Designing a minibinder against a Nudix hydrolase domain

Let's begin with a phenylalanine. It sits on a strand of our target, a Nudix hydrolase domain-containing protein, with a tryptophan and some small loop residues nearby. The structures and binding outcomes I'll describe are all computer predictions, and none has been measured.

Here is the target: MQGDGDGWVFDADGQRYWGRHGAAGLLLTAPLGDDVDGIAVLLQHRAVWSHQGGTWGLPGGARDSHETVEQAAVREAHEEAGIAASDLEVTDSVVTHRASSGWTYTTVIARTAHQITTVANGESAELRWVPSTSVADLPLHPGLALAWPALVDRLQF

And here is the starting binder, a helical protein of 85 residues: QSRLEELIERISEALNEAFRLYPEYDEELEKIQDRIFDALAAMRSLSEEERLRRFREKARSELASMRRYMSEEDFERMFDEVFNQ

Backbone model:
């Protein structure tokens, strides 16, 4: 049955995680520009007027049981940002969070030749290409904030 | 895998199935889920043996309240699968 990944998983401390088979997100990179050294990454801002405020994160979601983590990340990026799989090249996958329950979040790293124009799938979502050196200055989703130092090291090749 | 972790897994699966079968009670089921796992989080300082005992008791009480939302067949299957292993 398709879509079998939706659901909550809990660890022994009562923490909850979305995705019965774990989750994956896409860290998509591109050159900053034709004449500019450095890289940009694609981030998603969910504009939320709440006590917590809005945060920036990666396109992503629950993995379905029939998918690899790479397939899930690419599928979610297509669904949320309109990014075609043919426009990107997956270069790495790293588990960036592992819960005591065995639940994992995998960050799938991919690159593109240029900063692709995105199509947000929903009016509440904003997608933005952010210089890698500026990512830590944004109000990041806690999972991404914790993982970012290790992730940026992998982007330096 | 500890007995506590096995119980958490069974409860989680039961709740995920209930959300799937009874989307019209999403809000009520979410409150039940929250009460169960917020209680577990509050037991963090206890020994695993004591956490298992108290969590099992709390979960049994909270999941029993789902009877009002589920068919008799679905409830009995769920309750048995969680607590009679």
């Amino acid at each position: 049955m398709q879509g079998d990944g939706d659901g909550w998983v809990f660890d022994a401390d009562g923490q909850r995680y979305w995705g019965r088979h774990g989750a994956a997100g896409l860290l998509l990179t591109a050159p900053l520009g034709d004449d500019v050294d450095g890289i940009a990454v694609l981030l998603q801002h969910r504009a939320v007027w709440s006590h917590q405020g809005g945060t920036w994160g990666l396109p992503g979601g629950a993995r379905d049981s029939h998918e690899t983590v790479e397939q899930a990340a690419v599928r979610e990026a297509h669904e949320e940002a309109g990014i075609a799989a043919s426009d990107l090249e997956v270069t790495d996958s790293v588990v960036t969070h592992r819960a005591s329950s065995g639940w994992t979040y995998t960050t799938v790293i991919a690159r593109t030749a240029h900063q692709i124009t995105t199509v947000a799938n929903g009016e509440s979502a904003e997608l933005r290409w952010v210089p890698s050196t500026s990512v830590a200055d944004l109000p990041l989703h806690p999972g991404l904030a914790l993982a970012w130092p290790a992730l940026v090291d992998r982007l330096q090749f | 895998q500890s007995r506590l972790e096995e119980l958490i897994e069974r409860i989680s699966e039961a709740l995920n199935e209930a959300f799937r079968l009874y989307p019209e009670y999403d809000e009520e089921l979410e409150k039940i889920q929250d009460r169960i796992f917020d209680a577990l989080a509050a037991m963090r300082s206890l020994s695993e043996e004591e956490r298992l005992r108290r969590f099992r008791e709390k979960a049994r009480s909270e999941l029993a309240s789902m009877r009002r939302y589920m068919s008799e067949e679905d409830f009995e299957r769920m309750f048995d699968e969680v607590f009679n292993q």

That phenylalanine is the target's Phe10, and the tryptophan is Trp8. Every substitution is in the binder, and each variant is compared with the best design so far, which I'll call the template.

We start with F19L in helix 1, where Phe19 has no steady contact with the target. If I had to sum up the prediction in a word, it'd be better. Leucine makes no steady contact either, so the interface doesn't explain the gain. F19L enters the template.

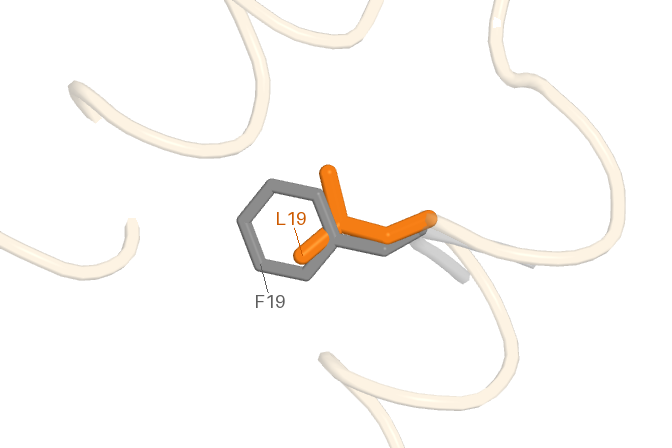
F19L is shown with no target residue near enough to draw; in the close-ups, old side chains are gray, new ones orange and target residues blue. The close-ups each come from a single predicted structure, whose polar contacts are dashed; the text follows the consensus of the predictions, so the two can differ.

Now take L40F in helix 2, where leucine rests against the target's Ala12 and Gly14. This variant is predicted to bind far less avidly than the template. It finds no convincing position on the target, perhaps because a rigid ring fits poorly against that loop and strand. Leu40 stays.

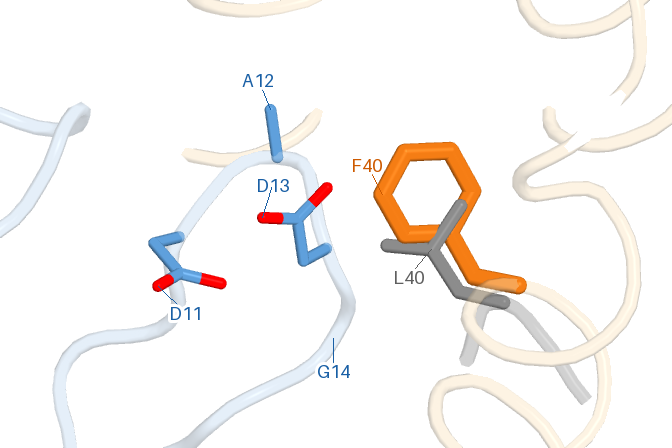
L40F is shown with the target's Asp11, Ala12, Asp13 and Gly14.

S12A replaces a helix 1 serine that only grazes the target's Trp8 and Phe10. Predicted affinity turns out essentially unchanged. Alanine settles against Phe10, and the binder's Phe37 reaches the target's Gly14, but these contacts apparently add little. We keep the serine.

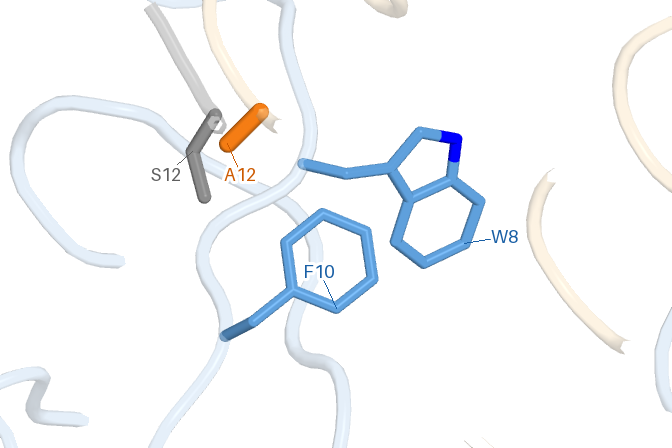
S12A is shown with the target's Trp8 and Phe10.

L4I alters a helix 1 leucine that just brushes the target's Ala12. In a word, the prediction is worse. Isoleucine has no steady target contact, although the binder's Ser12 now meets Phe10. Branching close to the backbone may suit this helix less well, and Leu4 remains.

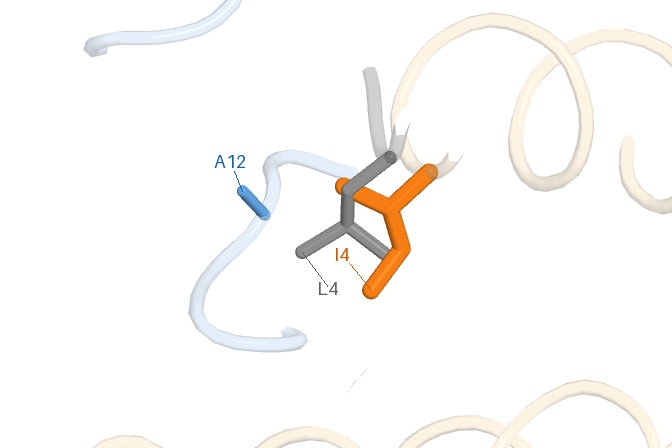
L4I is shown with the target's Ala12.

With E13M we replace a helix 1 glutamate that forms a salt bridge to the target's Arg20. The variant is expected to bind much less avidly than the template. The model cannot place it reliably. Methionine has the length but no charge to offer the arginine, which may be part of the reason.

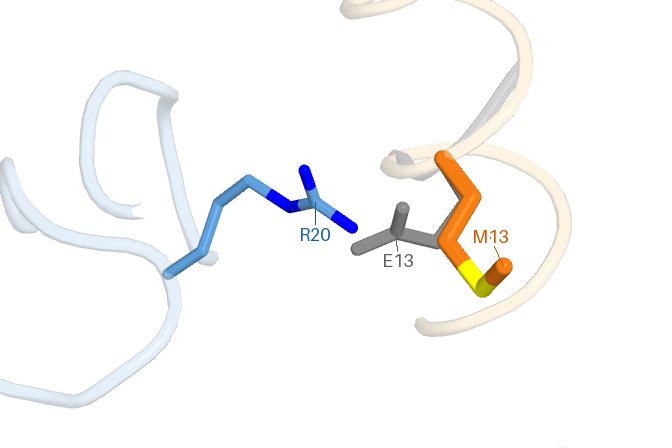
E13M is shown with the target's Arg20.

E13S puts a small polar residue in place of that same bridging glutamate. Computed affinity turns out lower. Serine makes no steady target contact. Both replacements remove the charge, which suggests it helps here, though that doesn't explain why methionine fares worse than serine. Glu13 stays.

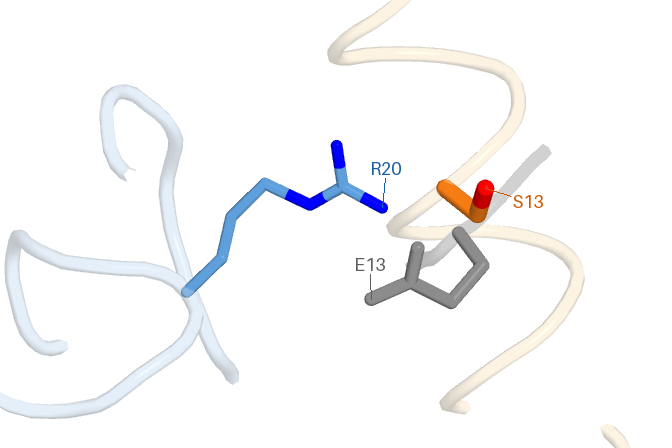
E13S is shown with the target's Arg20.

F37Y adds a hydroxyl to a helix 2 ring that lies against the target's Phe10. I'd sum up this prediction as far worse. No dependable complex emerges. My inference is that this nonpolar spot has no room, or no hydrogen-bonding partner, for the hydroxyl. The template is unchanged.

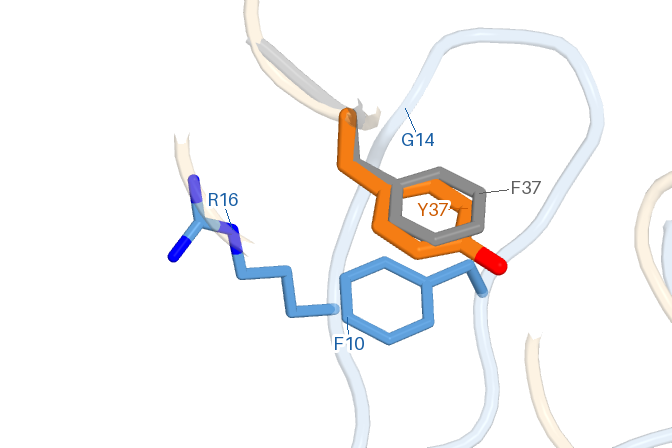
F37Y is shown with the target's Phe10, Gly14 and Arg16.

Also in helix 2 is Q33M, where glutamine leans on the target's Trp8 and Phe10. This variant is predicted to bind more avidly than the template. Methionine touches the same rings, and its flexible, nonpolar chain probably suits them better than an amide does. The binder's Ser12 gains contact with Phe10 and its Phe37 with Gly14. Notice that Glu13 loses its bridge to Arg20, so that pairing isn't indispensable. We carry Q33M forward.

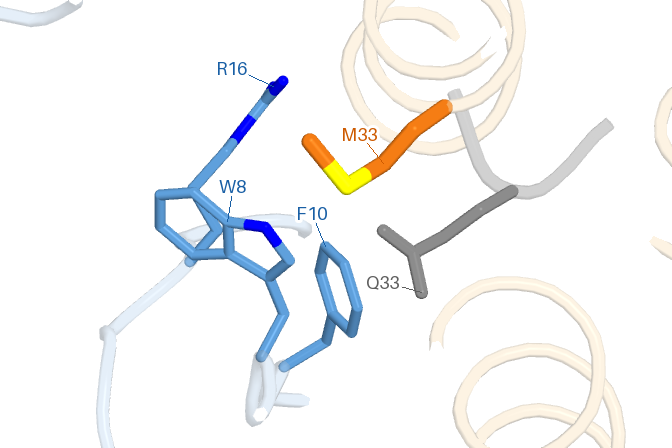
Q33M is shown with the target's Trp8, Phe10 and Arg16.

I8M and N16S come together in helix 1. Ile8 touches the target's Phe10 and Ala12, while Asn16 sits against Gly7 and hydrogen-bonds to the backbone of Trp8. Predicted affinity turns out much lower, with no trustworthy binding arrangement. A disturbed nonpolar fit or a lost hydrogen bond could be responsible, but this pair can't tell us which. Neither substitution is kept.

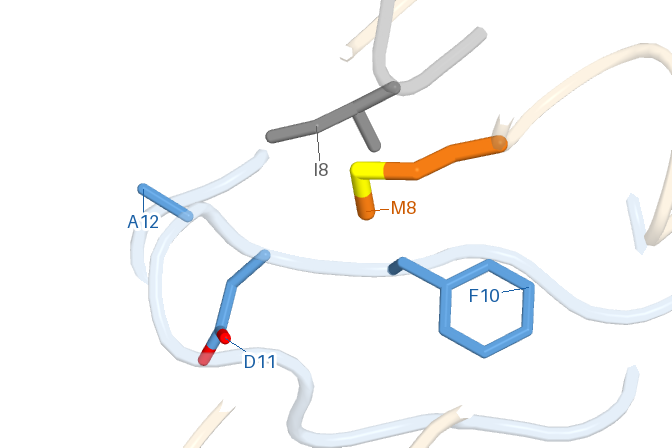
I8M is shown with the target's Phe10, Asp11 and Ala12.

R44F changes a binder loop arginine that only skims the target's Asp13. My word for this prediction is neutral. Phenylalanine finds no steady partner, while the binder's Ser12 gains a hydrogen bond to the Trp8 backbone and its Met33 reaches Arg16. The arginine seems to contribute little in this template, but it stays.

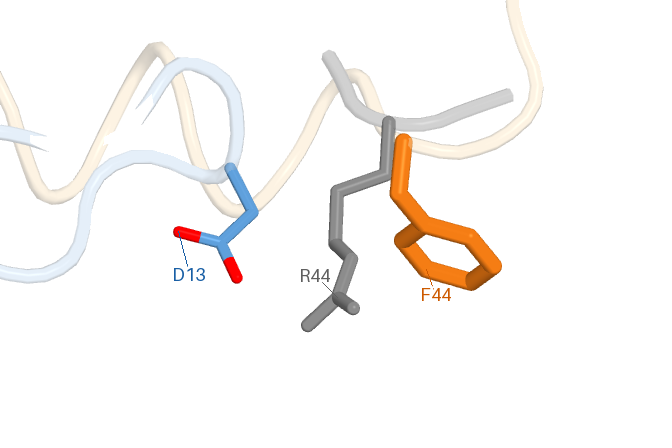
R44F is shown with the target's Asp13.

We return to L40F, now with Met33 in place and the leucine still against the target's Ala12 and Gly14. The variant is expected to bind less avidly than the template. This time a complex is modelled with the ring touching both residues, but the binder's Ile8 loses contact with Ala12. The extra bulk may push the surfaces apart, so we keep leucine.

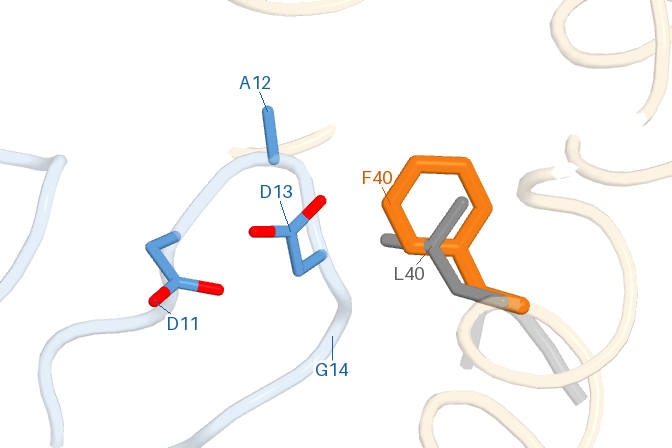
L40F on the Met33 template is shown with the target's Asp11, Ala12, Asp13 and Gly14.

L40Y gives that same leucine's place to tyrosine. Computed affinity turns out lower. The ring lies against the target's Asp13 and Gly14 and misses Ala12. The binder's Met33 gains Arg16, but its Ile8 comes away from Phe10 and Ala12, and its Phe37 from Gly14. Both aromatics therefore seem too bulky here, and Leu40 remains.

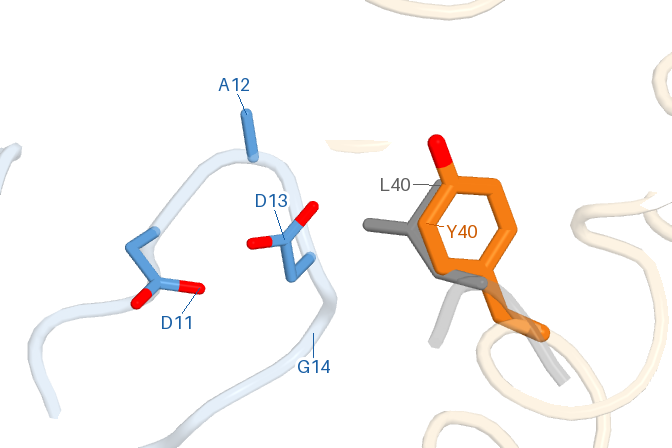
L40Y is shown with the target's Asp11, Ala12, Asp13 and Gly14.

N16I changes, on its own, the asparagine that touches the target's Gly7 and bonds to the Trp8 backbone. The prediction, in short, is far worse. The binder has no reliable placement. An isoleucine side chain cannot make that hydrogen bond, which is a plausible cause.

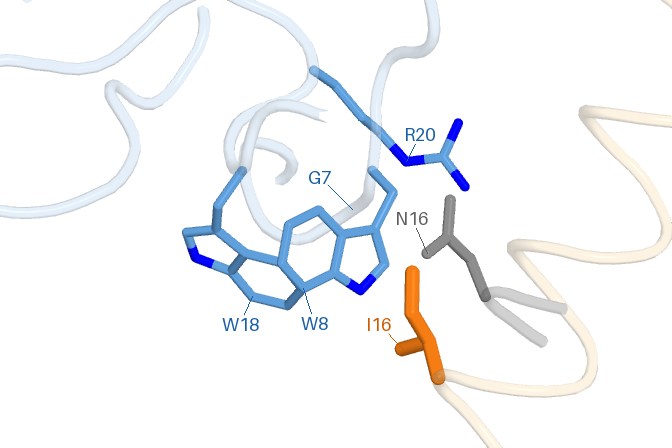
N16I is shown with the target's Gly7, Trp8, Trp18 and Arg20.

N16W swaps the same hydrogen-bonding asparagine for a large indole. This variant is predicted to bind far less avidly than the template, and the model gives no credible complex. Tryptophan can donate a hydrogen bond, but with very different geometry. I infer that the position needs the amide's particular size and reach. Asn16 stays.

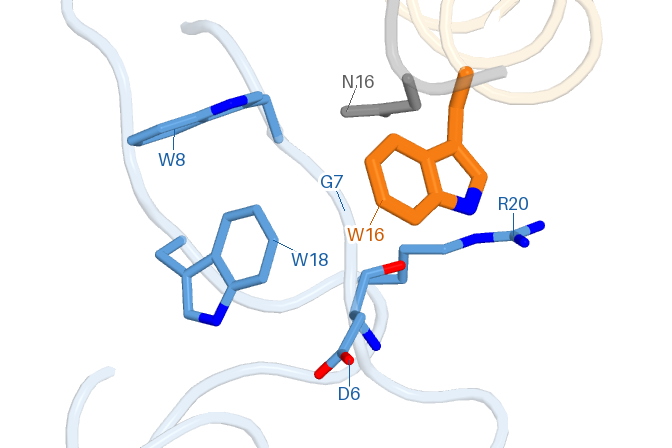
N16W is shown with the target's Asp6, Gly7, Trp8, Trp18 and Arg20.

D38Y replaces a helix 2 aspartate that, in this template, forms a salt bridge with the target's Arg16. Predicted affinity turns out about the same. Tyrosine makes no steady contact, while the binder's Glu13 recovers its bridge to Arg20. That may compensate, or the neighboring Asp34, which pairs with Arg16 in the starting design, may suffice. We keep Asp38.

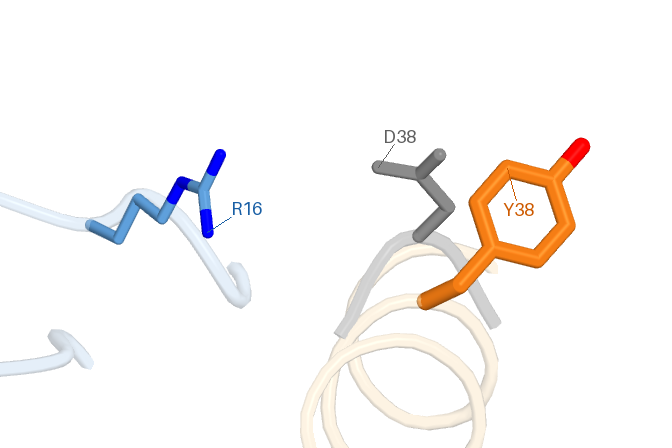
D38Y is shown with the target's Arg16.

E30D shortens a helix 2 glutamate that has no steady target contact. In a word, the prediction is better. Aspartate forms a salt bridge with the target's Arg16, and the binder's Glu13 pairs with Arg20 again. The charge is the same, so the shorter chain probably just positions it better. E30D joins the template.

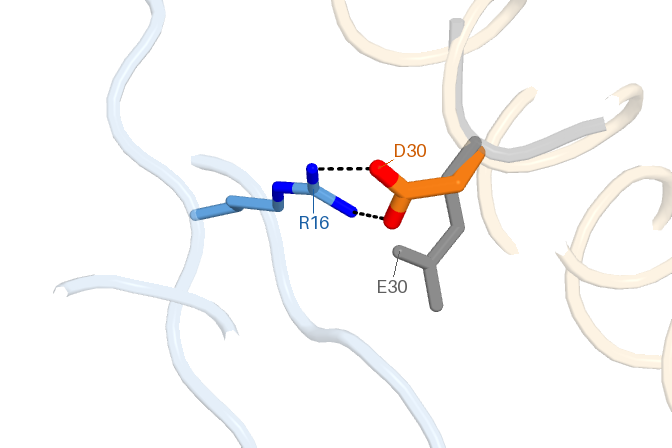
E30D is shown with the target's Arg16.

L15F and F37L together exchange a leucine and a ring between the helices. Leu15 in helix 1 hardly reaches the target's Phe10, while Phe37 in helix 2 touches Phe10 and Gly14. The variant is expected to bind more avidly than the template. Phe15 now rests on Phe10, and Leu37 keeps its predecessor's contacts and adds Arg16. The binder's Ile11 also reaches Phe10, and its Met33 reaches Arg16. The pair plausibly encloses the target's ring more snugly, though neither substitution can be credited alone. Both are carried forward.

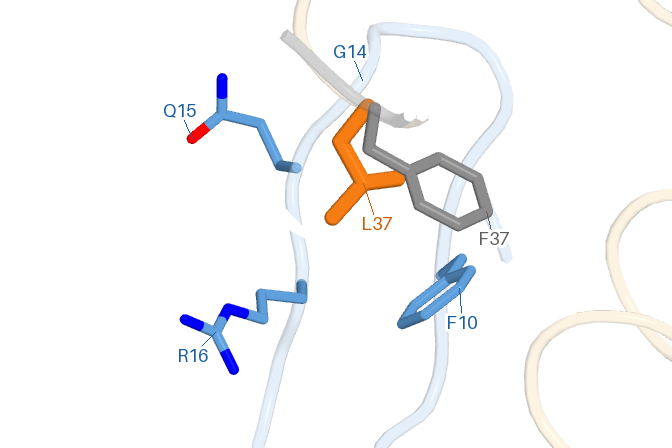
F37L is shown with the target's Phe10, Gly14, Gln15 and Arg16.

S12Y enlarges the helix 1 serine, which by now touches the target's Phe10. Computed affinity turns out essentially unchanged. Tyrosine spreads over Trp8, Val9 and Phe10, but the binder's Ile11 loses contact with Phe10, so gain and loss may cancel. Ser12 stays.

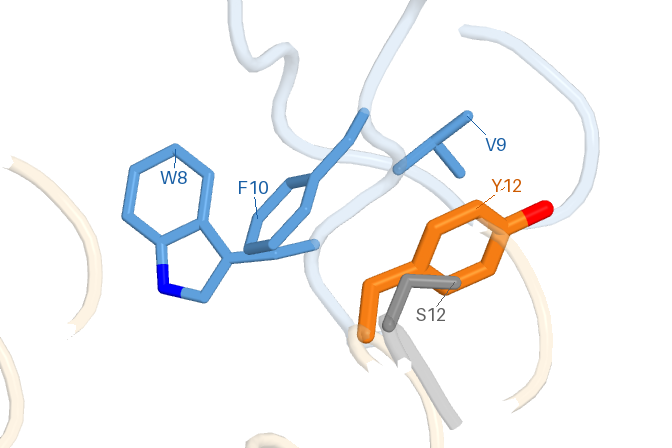
S12Y is shown with the target's Trp8, Val9 and Phe10.

The best design overall carries L15F, F19L, E30D, Q33M and F37L. It is predicted to bind far better than the starting design, and its interface is modelled with confidence.

Its sequence is: QSRLEELIERISEAFNEALRLYPEYDEELDKIMDRILDALAAMRSLSEEERLRRFREKARSELASMRRYMSEEDFERMFDEVFNQ

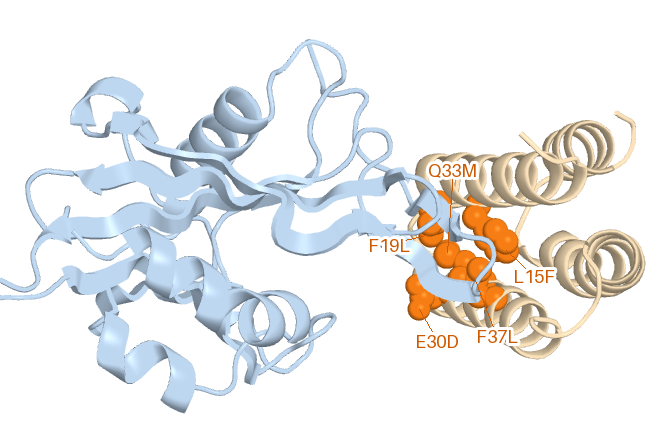
The final complex is shown with the target in pale blue, the binder in pale orange and side chains that differ from the start as orange spheres.

So what does this target want? The predictions favor a largely nonpolar cradle for its Phe10, built from the binder's Ile8, Ile11, Ser12, Phe15, Met33 and Leu37, with the methionine also covering Trp8. Position 12 tolerates small or large residues. Position 40 favors leucine against the target's Ala12 and Gly14, and position 16 favors asparagine for its bond to the Trp8 backbone.

Around that center, the predictions favor well-placed acids, with the binder's Asp30 and Asp34 facing the target's Arg16 and its Glu13 facing Arg20. The binder's Arg51, in helix 3, bonds to the Ala12 backbone. Its Arg44 ends up with a salt bridge and a backbone hydrogen bond to the target's Asp13, although it seemed dispensable earlier. The predictions argue against aromatics at 40, tyrosine at 37, isoleucine at 4, an uncharged residue at 13 and a bulky nonpolar one at 16.